The target was glutaredoxin 1 from Pseudomonadota, a member of a family of small thiol-disulfide redox proteins.

Target sequence: MKVIRWILGRLIILLDFMFSPKPILRDKTSQDLVNTITNRYKLYQYYACPFCVKVRRFLRKESINIEFIDAKDEFHKKDLTQNGGMLKVPCLRVGSKKNQVKWIYESNEIINFISKEIKSI

Starting nanobody (VHH) sequence: EVQLVESGGGLVQPGGSLRLSCAASGFNFDLNNMSWVRQAPGKGLEWVATILGHENLLNYVDSVKGRFTISRDNAKKSLYLQMNSLRAEDTAVYYCAKLKLLRTGVEVEYRGQGTLVTVSS

The predicted pose of the binder on its target:
Amino acid sequence: MKVIRWILGRLIILLDFMFSPKPILRDKTSQDLVNTITNRYKLYQYYACPFCVKVRRFLRKESINIEFIDAKDEFHKKDLTQNGGMLKVPCLRVGSKKNQVKWIYESNEIINFISKEIKSI
Amino acid sequence: EVQLVESGGGLVQPGGSLRLSCAASGFNFDLNNMSWVRQAPGKGLEWVATILGHENLLNYVDSVKGRFTISRDNAKKSLYLQMNSLRAEDTAVYYCAKLKLLRTGVEVEYRGQGTLVTVSS
């Protein structure tokens, strides 16, 4: 099963590279406002995870540049498990202050949350 | 009924300072991101600064970074702009605003009548 997962992961990455979505172009003001909102975000993810690829493709298409956190790193794995509540990716960490941090799991929920937040700028 | 009322404008010499205030009512100020925009004589609207409702994250147009400070007091439902080291090019009508992000641009959803800031010798 590990070999099959590895092959599927490589295929997903190849397809993502070949069919990469074209980012939208915003004027500087609009992009600065989006960046102000999204500066709060960190995405805990695995590079070859299909659901993580789905979120990264959304972010690329919407010209959203956020920090990606490798959840296979032992420090980040512990952080996600202890502070997020479960070792599961993708997970969006939202917030600039520790006591106001939100942890949002599930690719569709992450996409919906970001879409709503950007609309309400 | 949404109301935004700006105050604190006036005539000031280059290098001087002004503090603008905005009193908000008719909506949930605490949950909304708030902005200052300005319009110089004969020009279109220019975004100046935004401060997020739930976070003290903020951003500024490059031309005012280091000179202007946006802040808010959610208890008083008030937005502020401290303007230091004022320059002639800062001369404009300043509006307290709630912005709306469109696909590639930004629209003013609500704004007040504005307060005039004149920077002249």
């Amino acid at each position: 099963m590990k070999v099959i997962r590895w092959i599927l992961g490589r295929l997903i990455i190849l397809l993502d590279f070949m069919f990469s979505p074209k980012p939208i172009l915003r004027d500087k003001t609009s992009q600065d406002l989006v960046n102000t909102i999204t500066n709060r975000y960190k995405l805990y993810q695995y590079y070859a995870c299909p659901f993580c690829v789905k979120v990264r493709r959304f972010l690329r298409k919407e010209s959203i540049n956020i920090e990606f956190i490798d959840a296979k790193d032992e420090f980040h794995k512990k952080d996600l498990t202890q502070n997020g509540g479960m070792l599961k990716v993708p997970c969006l960490r939202v917030g600039s202050k520790k006591n106001q941090v939100k942890w949002i799991y599930e690719s569709n929920e992450i996409i919906n949350f970001i879409s709503k937040e950007i609309k309400s700028i | 009924e949404v109301q935004l009322v700006e105050s604190g404008g006036g005539l000031v010499q280059p290098g001087g300072s002004l503090r603008l205030s905005c009193a908000a009512s008719g909506f949930n100020f605490d949950l909304n991101n708030m902005s200052w925009v300005r319009q110089a004589p004969g020009k279109g609207l220019e975004w100046v600064a935004t401060i997020l409702g739930h976070e003290n994250l903020l951003n500024y147009v490059d031309s005012v970074k280091g000179r202007f400070t946006i802040s808010r007091d959610n208890a008083k439902k008030s937005l502020y702009l401290q303007m230091n080291s004022l320059r002639a090019e800062d001369t404009a009508v300043y509006y307290c605003a709630k912005l709306k992000l469109l696909r590639t641009g930004v629209e003013v959803e609500y704004r007040g009548q504005g307060t005039l800031v004149t920077v002249s010798s």

The site comprised target residues Ile24 to Arg40, partly loop and partly helix, the loop around Ser96, and the C-terminal stretch from Glu117 to Ile121. Numbering is sequential along each chain and follows no antibody scheme. Every structure and binding outcome here came from computation, not from experiment. Each round was compared with the parent sequence, meaning the best design up to that point.

## Round 1: position 59

The CDR2 mutation p.Asn59Asp was computed to be unfavorable. Binder Asn59 had rested against target Thr36 and hydrogen-bonded to it, whereas the variant could not be placed reliably on the target. A new negative charge near target Asp32 may have been the difficulty. The parent sequence was kept.

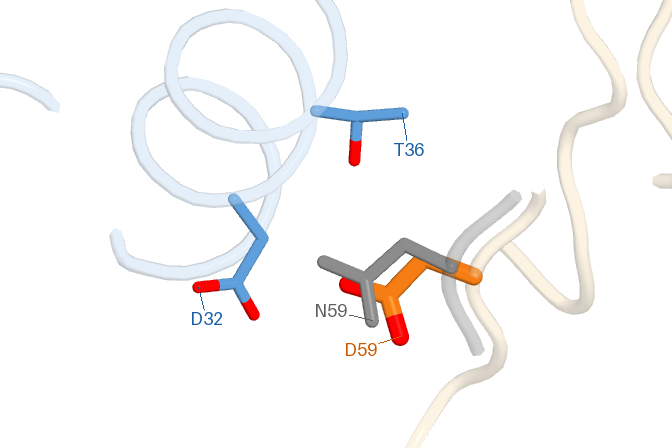
Binder p.Asn59Asp beside target Asp32 and Thr36, with the old side chain gray, the new one orange and target residues blue. Each close-up shows one of several predicted models, with close polar atoms joined by dashes; the description keeps to bonds found in a majority of the models.

## Round 2: position 103

With p.Arg103Asn in CDR3, predicted affinity was essentially unchanged, and the mutation was not retained. Arginine had touched target Ile24 and formed a salt bridge with target Glu62; asparagine found no lasting partner. Binder Glu55 also lost its hydrogen bond to target Ser96. Binder Leu101 left target Val34 but gained a backbone hydrogen bond with target Lys119, which perhaps offset the losses.

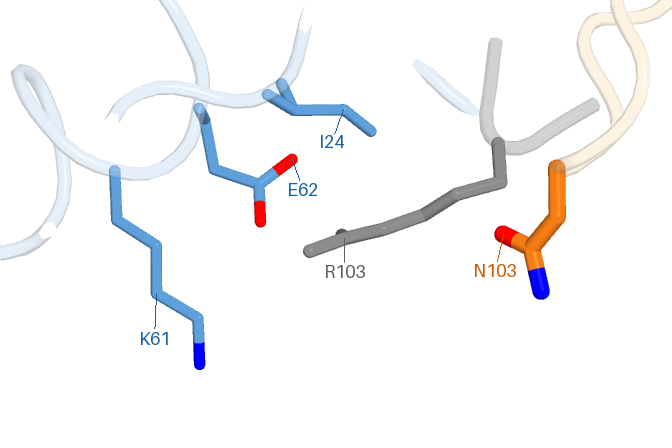
Binder p.Arg103Asn with target Ile24, Lys61 and Glu62.

## Round 3: positions 99 and 105

The CDR3 pair p.Leu99Phe and p.Gly105Pro was strongly disfavored by the calculation and was dropped. Binder Leu99 had grazed target Leu33 and Ile121, and binder Gly105 had grazed target Asp27 and Ser30. The variant gave no trustworthy binding geometry. Either the bulky ring or the rigid proline could have distorted the loop.

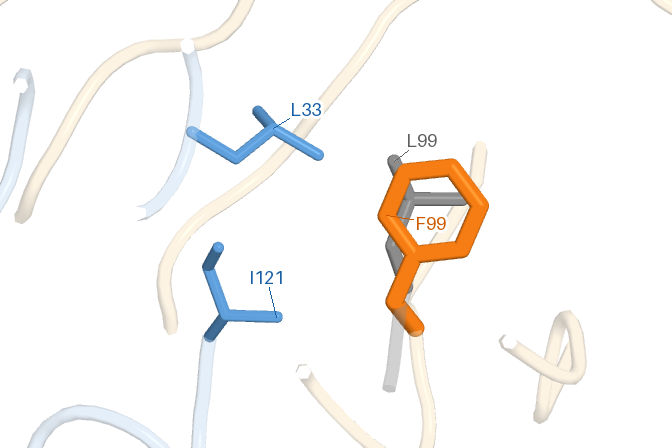
Binder p.Leu99Phe, overlaid on the earlier design's pose, with target Leu33 and Ile121.

## Round 4: positions 50 and 55

When p.Thr50Tyr and p.Glu55Ser were combined in CDR2, predicted affinity fell. Binder Thr50 had packed against target Leu33, while binder Glu55 had lain against target Arg40 and hydrogen-bonded to target Ser96. The variant's placement was uncertain, so crowding by tyrosine and loss of the acidic group remained only possible causes. Neither mutation was kept.

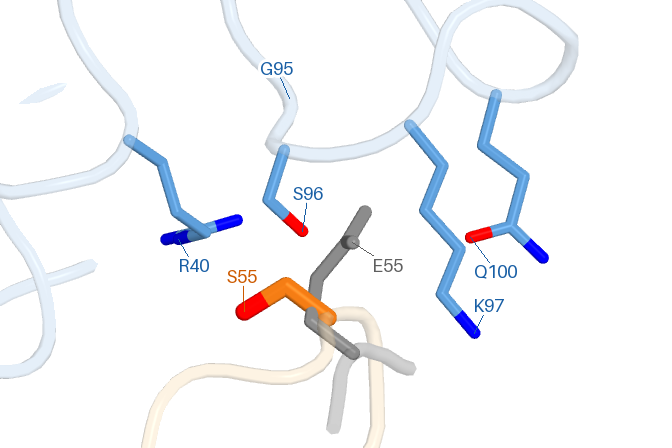
Binder p.Glu55Ser, overlaid on the earlier design's pose, with target Arg40, Ser96, Lys97 and Gln100.

## Round 5: position 57

The CDR2 mutation p.Leu57Val was computed to be favorable. Leucine had contacted target Arg40 and Ser96, and valine kept only Arg40. In CDR3, binder Thr104 gained packing against target Ile24. The shorter, branched side chain may have let the binder settle differently on the site. This variant became the parent sequence.

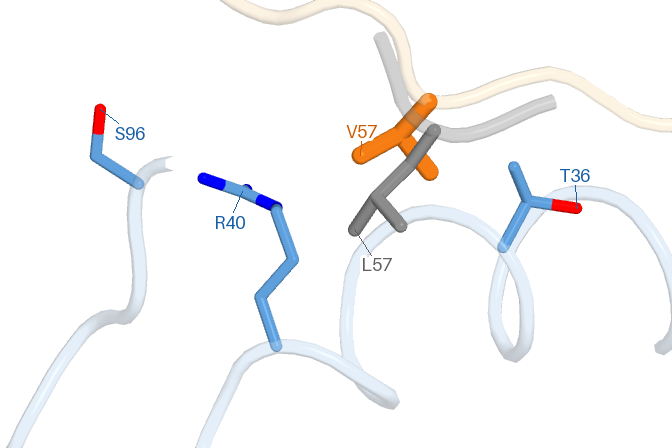
Binder p.Leu57Val with target Thr36, Arg40 and Ser96.

## Round 6: position 100

With p.Lys100Ile in CDR3, predicted affinity rose. Lysine had only brushed target Lys119 and Ile121, whereas isoleucine packed against Lys119, as binder Leu101 now did too. The mutation plausibly removed a repulsion between like charges and offered a nonpolar surface to the target lysine's aliphatic stem. It was carried forward, although binder Leu101 lost contact with target Val34, and binder Arg103 and Thr104 with target Ile24.

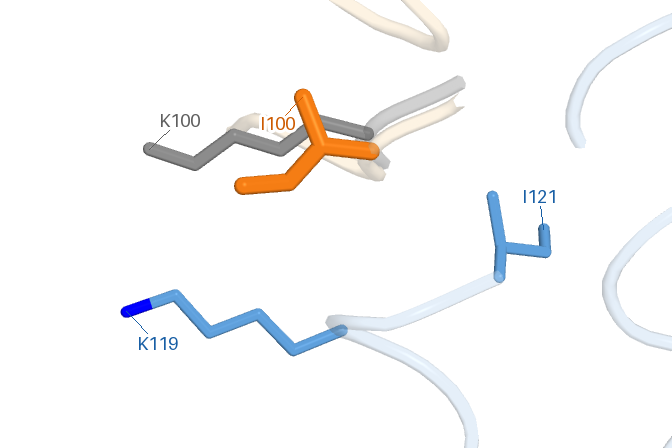
Binder p.Lys100Ile with target Lys119 and Ile121.

## Round 7: position 58

The mutation p.Leu58Thr in CDR2 was favored by the calculation and joined the parent sequence. Leucine had scarcely reached target Thr36, and threonine made no stable contact. Nearby, binder Leu52 picked up packing against Thr36, and binder Glu55 traded a salt bridge with target Arg40 for a hydrogen bond to the backbone of target Ser96. The benefit was therefore probably indirect, through the positioning of CDR2.

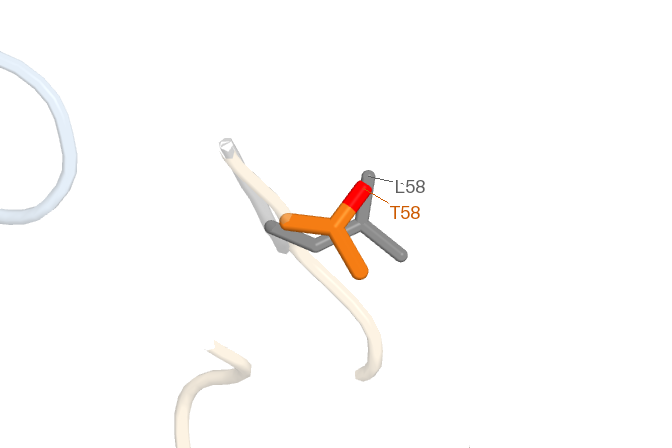
Binder p.Leu58Thr, with no target residue close enough to be drawn.

## Round 8: position 32

In CDR1, p.Asn32Leu left predicted affinity about level. Both side chains merely skimmed target Ser120, which suggested that polarity mattered little at this edge of the interface. The parent sequence kept its asparagine.

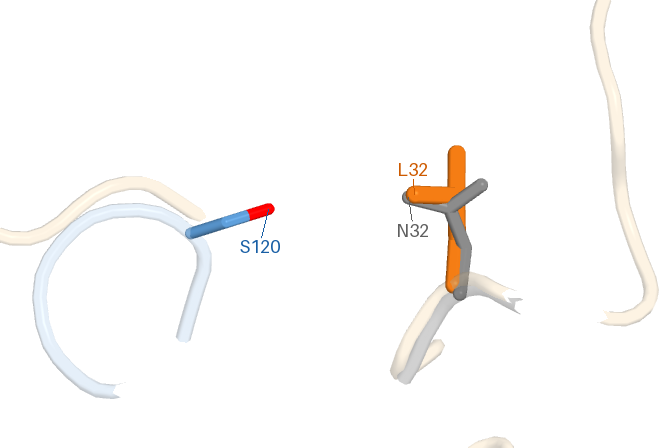
Binder p.Asn32Leu with target Ser120.

## Round 9: position 55

The CDR2 mutation p.Glu55Asp was computed to be roughly neutral. Glutamate had packed against target Gly95 and hydrogen-bonded to the backbone of target Ser96. The shorter aspartate also bonded to Ser96 and formed a salt bridge with target Arg40, apparently an even exchange. Glutamate stayed.

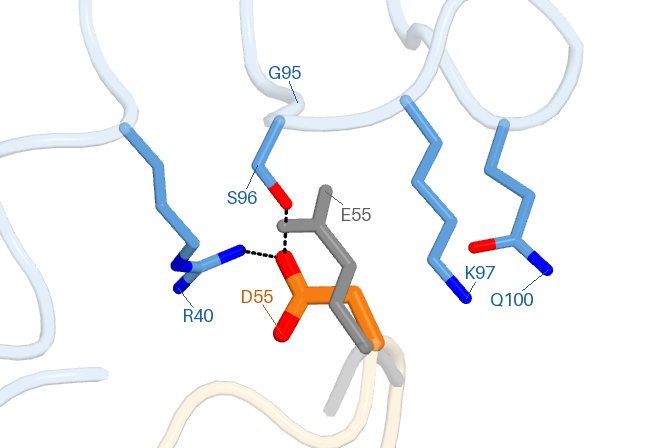
Binder p.Glu55Asp with target Arg40, Gly95, Ser96, Lys97 and Gln100.

## Round 10: positions 53 and 106

After p.Gly53Ala in CDR2 and p.Val106Tyr in CDR3, predicted affinity increased. Binder position 53 had no consistent target contact before or after. Valine had packed against target Ser30, Leu33 and Ile121; tyrosine lay against target Thr29 instead and preserved the backbone hydrogen bond to Ser30.

Binder Glu55 gained packing against target Lys97 and a hydrogen bond to its backbone, while binder Asn33 moved its hydrogen bond from the backbone of target Ile121 to that of Ser120. Both mutations were carried forward, and their contributions could not be separated.

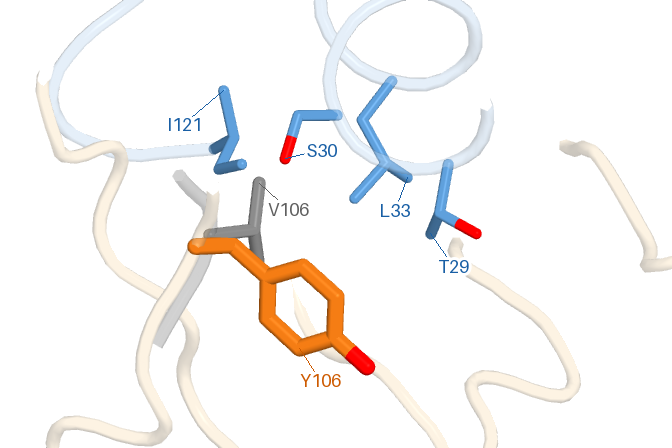
Binder p.Val106Tyr with target Thr29, Ser30, Leu33 and Ile121.

## Round 11: position 55

With p.Glu55Asn, predicted affinity fell sharply. By this stage binder Glu55 packed against target Gly95, Lys97 and Gln100, hydrogen-bonded to the backbone of target Ser96 and Lys97, and bonded to Gln100 through its own backbone. No dependable complex emerged for the variant. A shorter, neutral amide probably could not replace the carboxylate in this basic neighborhood. The parent sequence stood.

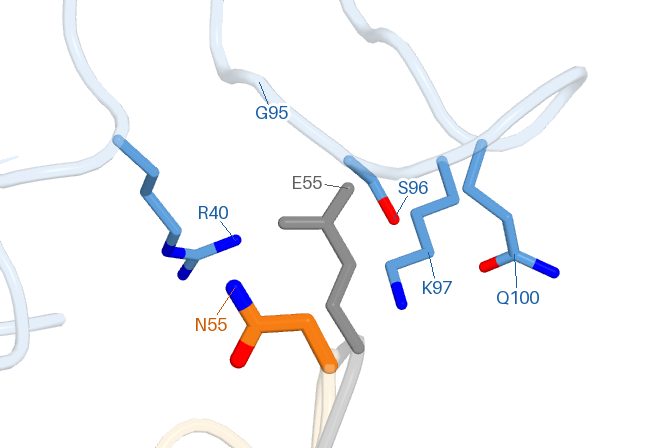
Binder p.Glu55Asn with target Arg40, Gly95, Ser96, Lys97 and Gln100.

## Round 12: position 52

The CDR2 mutation p.Leu52Asp was computed to be highly unfavorable and was discarded. Leucine had covered target Thr36, Ile37 and Arg40, but aspartate hardly reached Arg40. Binder Val57 lost Arg40 and binder Glu55 lost target Lys97. New contacts appeared, from binder His54, Glu55 and Gly105 to target Arg40, Ser96 and Ser30 respectively, but did not compensate. This helix face seemed to need nonpolar cover, which a small carboxylate could not supply.

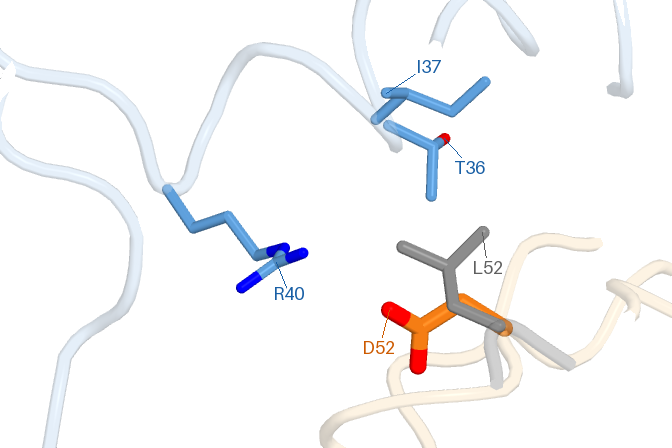
Binder p.Leu52Asp with target Thr36, Ile37 and Arg40.

## Round 13: positions 55 and 59

On pairing p.Glu55Asp with p.Asn59Asp in CDR2, predicted affinity decreased, and neither was retained. Binder Asp55 formed a salt bridge with target Arg40 but gave up glutamate's contacts with the target's Ser96 loop. Binder Asp59 still packed against and hydrogen-bonded to target Thr36. The lost loop contacts, the added charge at position 59, or both could have been responsible.

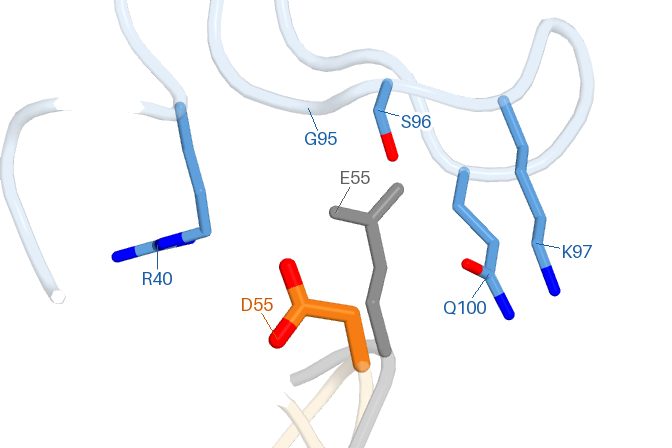
Binder p.Glu55Asp with target Arg40, Gly95, Ser96, Lys97 and Gln100.

## Round 14: positions 54 and 55

Together, p.His54Arg and p.Glu55Ile in CDR2 were heavily disfavored by the calculation. Histidine had lightly touched target Arg40, Gln100 and Glu117, and arginine only brushed Gln100. Isoleucine leaned on Arg40 without any of glutamate's hydrogen bonds. Binder Ile100 lost target Lys119, although the backbone of binder Gly105 gained a bond to target Ser30. Removing an acid while adding a base likely suited this positive patch poorly. The pair was set aside.

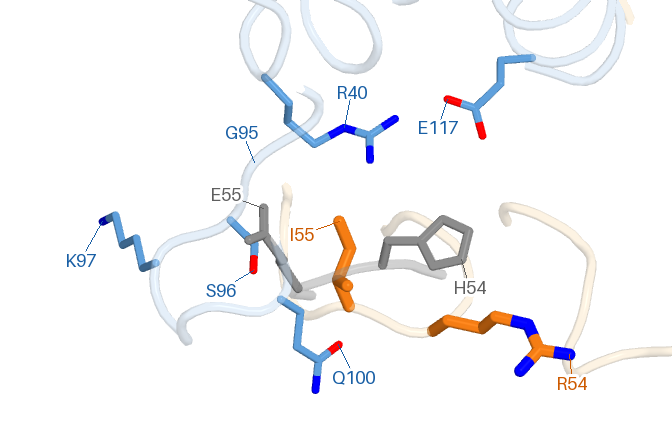
Binder p.Glu55Ile and p.His54Arg with target Arg40, Ser96, Lys97, Gln100 and Glu117.

## Round 15: position 54

The mutation p.His54Ala made no appreciable difference to predicted affinity. Of histidine's glancing contacts with target Arg40, Gln100 and Glu117, alanine kept only the first, so the ring appeared to contribute little. The parent sequence was unchanged.

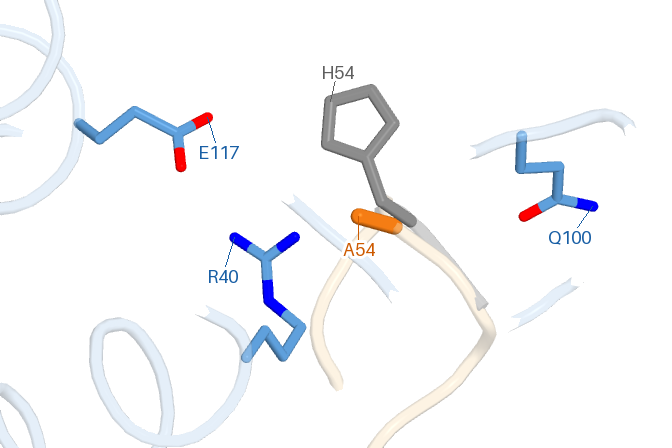
Binder p.His54Ala with target Arg40, Gln100 and Glu117.

## Final design

The best design carried p.Gly53Ala, p.Leu57Val, p.Leu58Thr, p.Lys100Ile and p.Val106Tyr. Its predicted affinity was far above that of the starting nanobody, and its interface was modelled with confidence.

Final sequence: EVQLVESGGGLVQPGGSLRLSCAASGFNFDLNNMSWVRQAPGKGLEWVATILAHENVTNYVDSVKGRFTISRDNAKKSLYLQMNSLRAEDTAVYYCAKLILLRTGYEVEYRGQGTLVTVSS

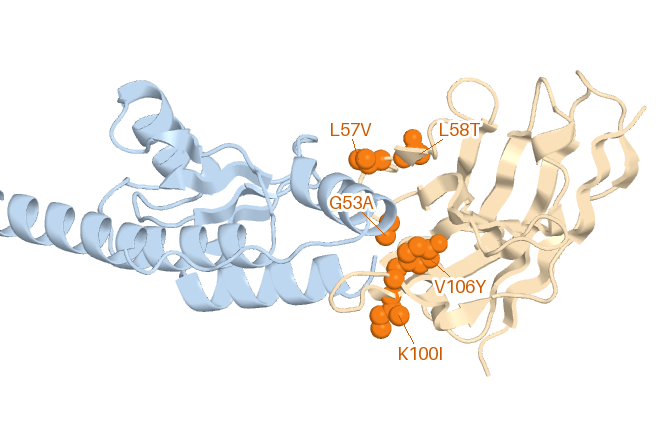
The whole final complex, with the target pale blue, the binder pale orange and side chains that differ from the start as orange spheres.

## What the predictions favored

Along the target helix from Thr29 to Arg40, the predictions favored largely nonpolar cover. Binder Leu52 spanned target Thr36, Ile37 and Arg40, supported by a compact valine at binder position 57, while binder Trp47 and Thr50 covered target Leu33. A neutral amide at binder position 59 suited target Thr36. Binder Tyr106 met target Thr29 and Ser30, though it was tested only alongside binder Ala53, and binder Thr104 held the preceding target loop.

At the target's C-terminus, aliphatic binder residues Leu99, Ile100 and Leu101 carried the packing, and binder Asn33 and Lys98 hydrogen-bonded to target Ser120. For the target's Ser96 loop, the predictions favored an acid at binder position 55, with glutamate reaching the loop backbone. Threonine was preferred to leucine at binder position 58, while positions 32, 54 and 103 tolerated the single mutations tried.

The calculations argued against aspartate at binder positions 52 and 59, loss of the charge at 55, and lysine at 100. Tyrosine at 50, arginine at 54, phenylalanine at 99 and proline at 105 also merited caution, although each was disfavored only as part of a pair.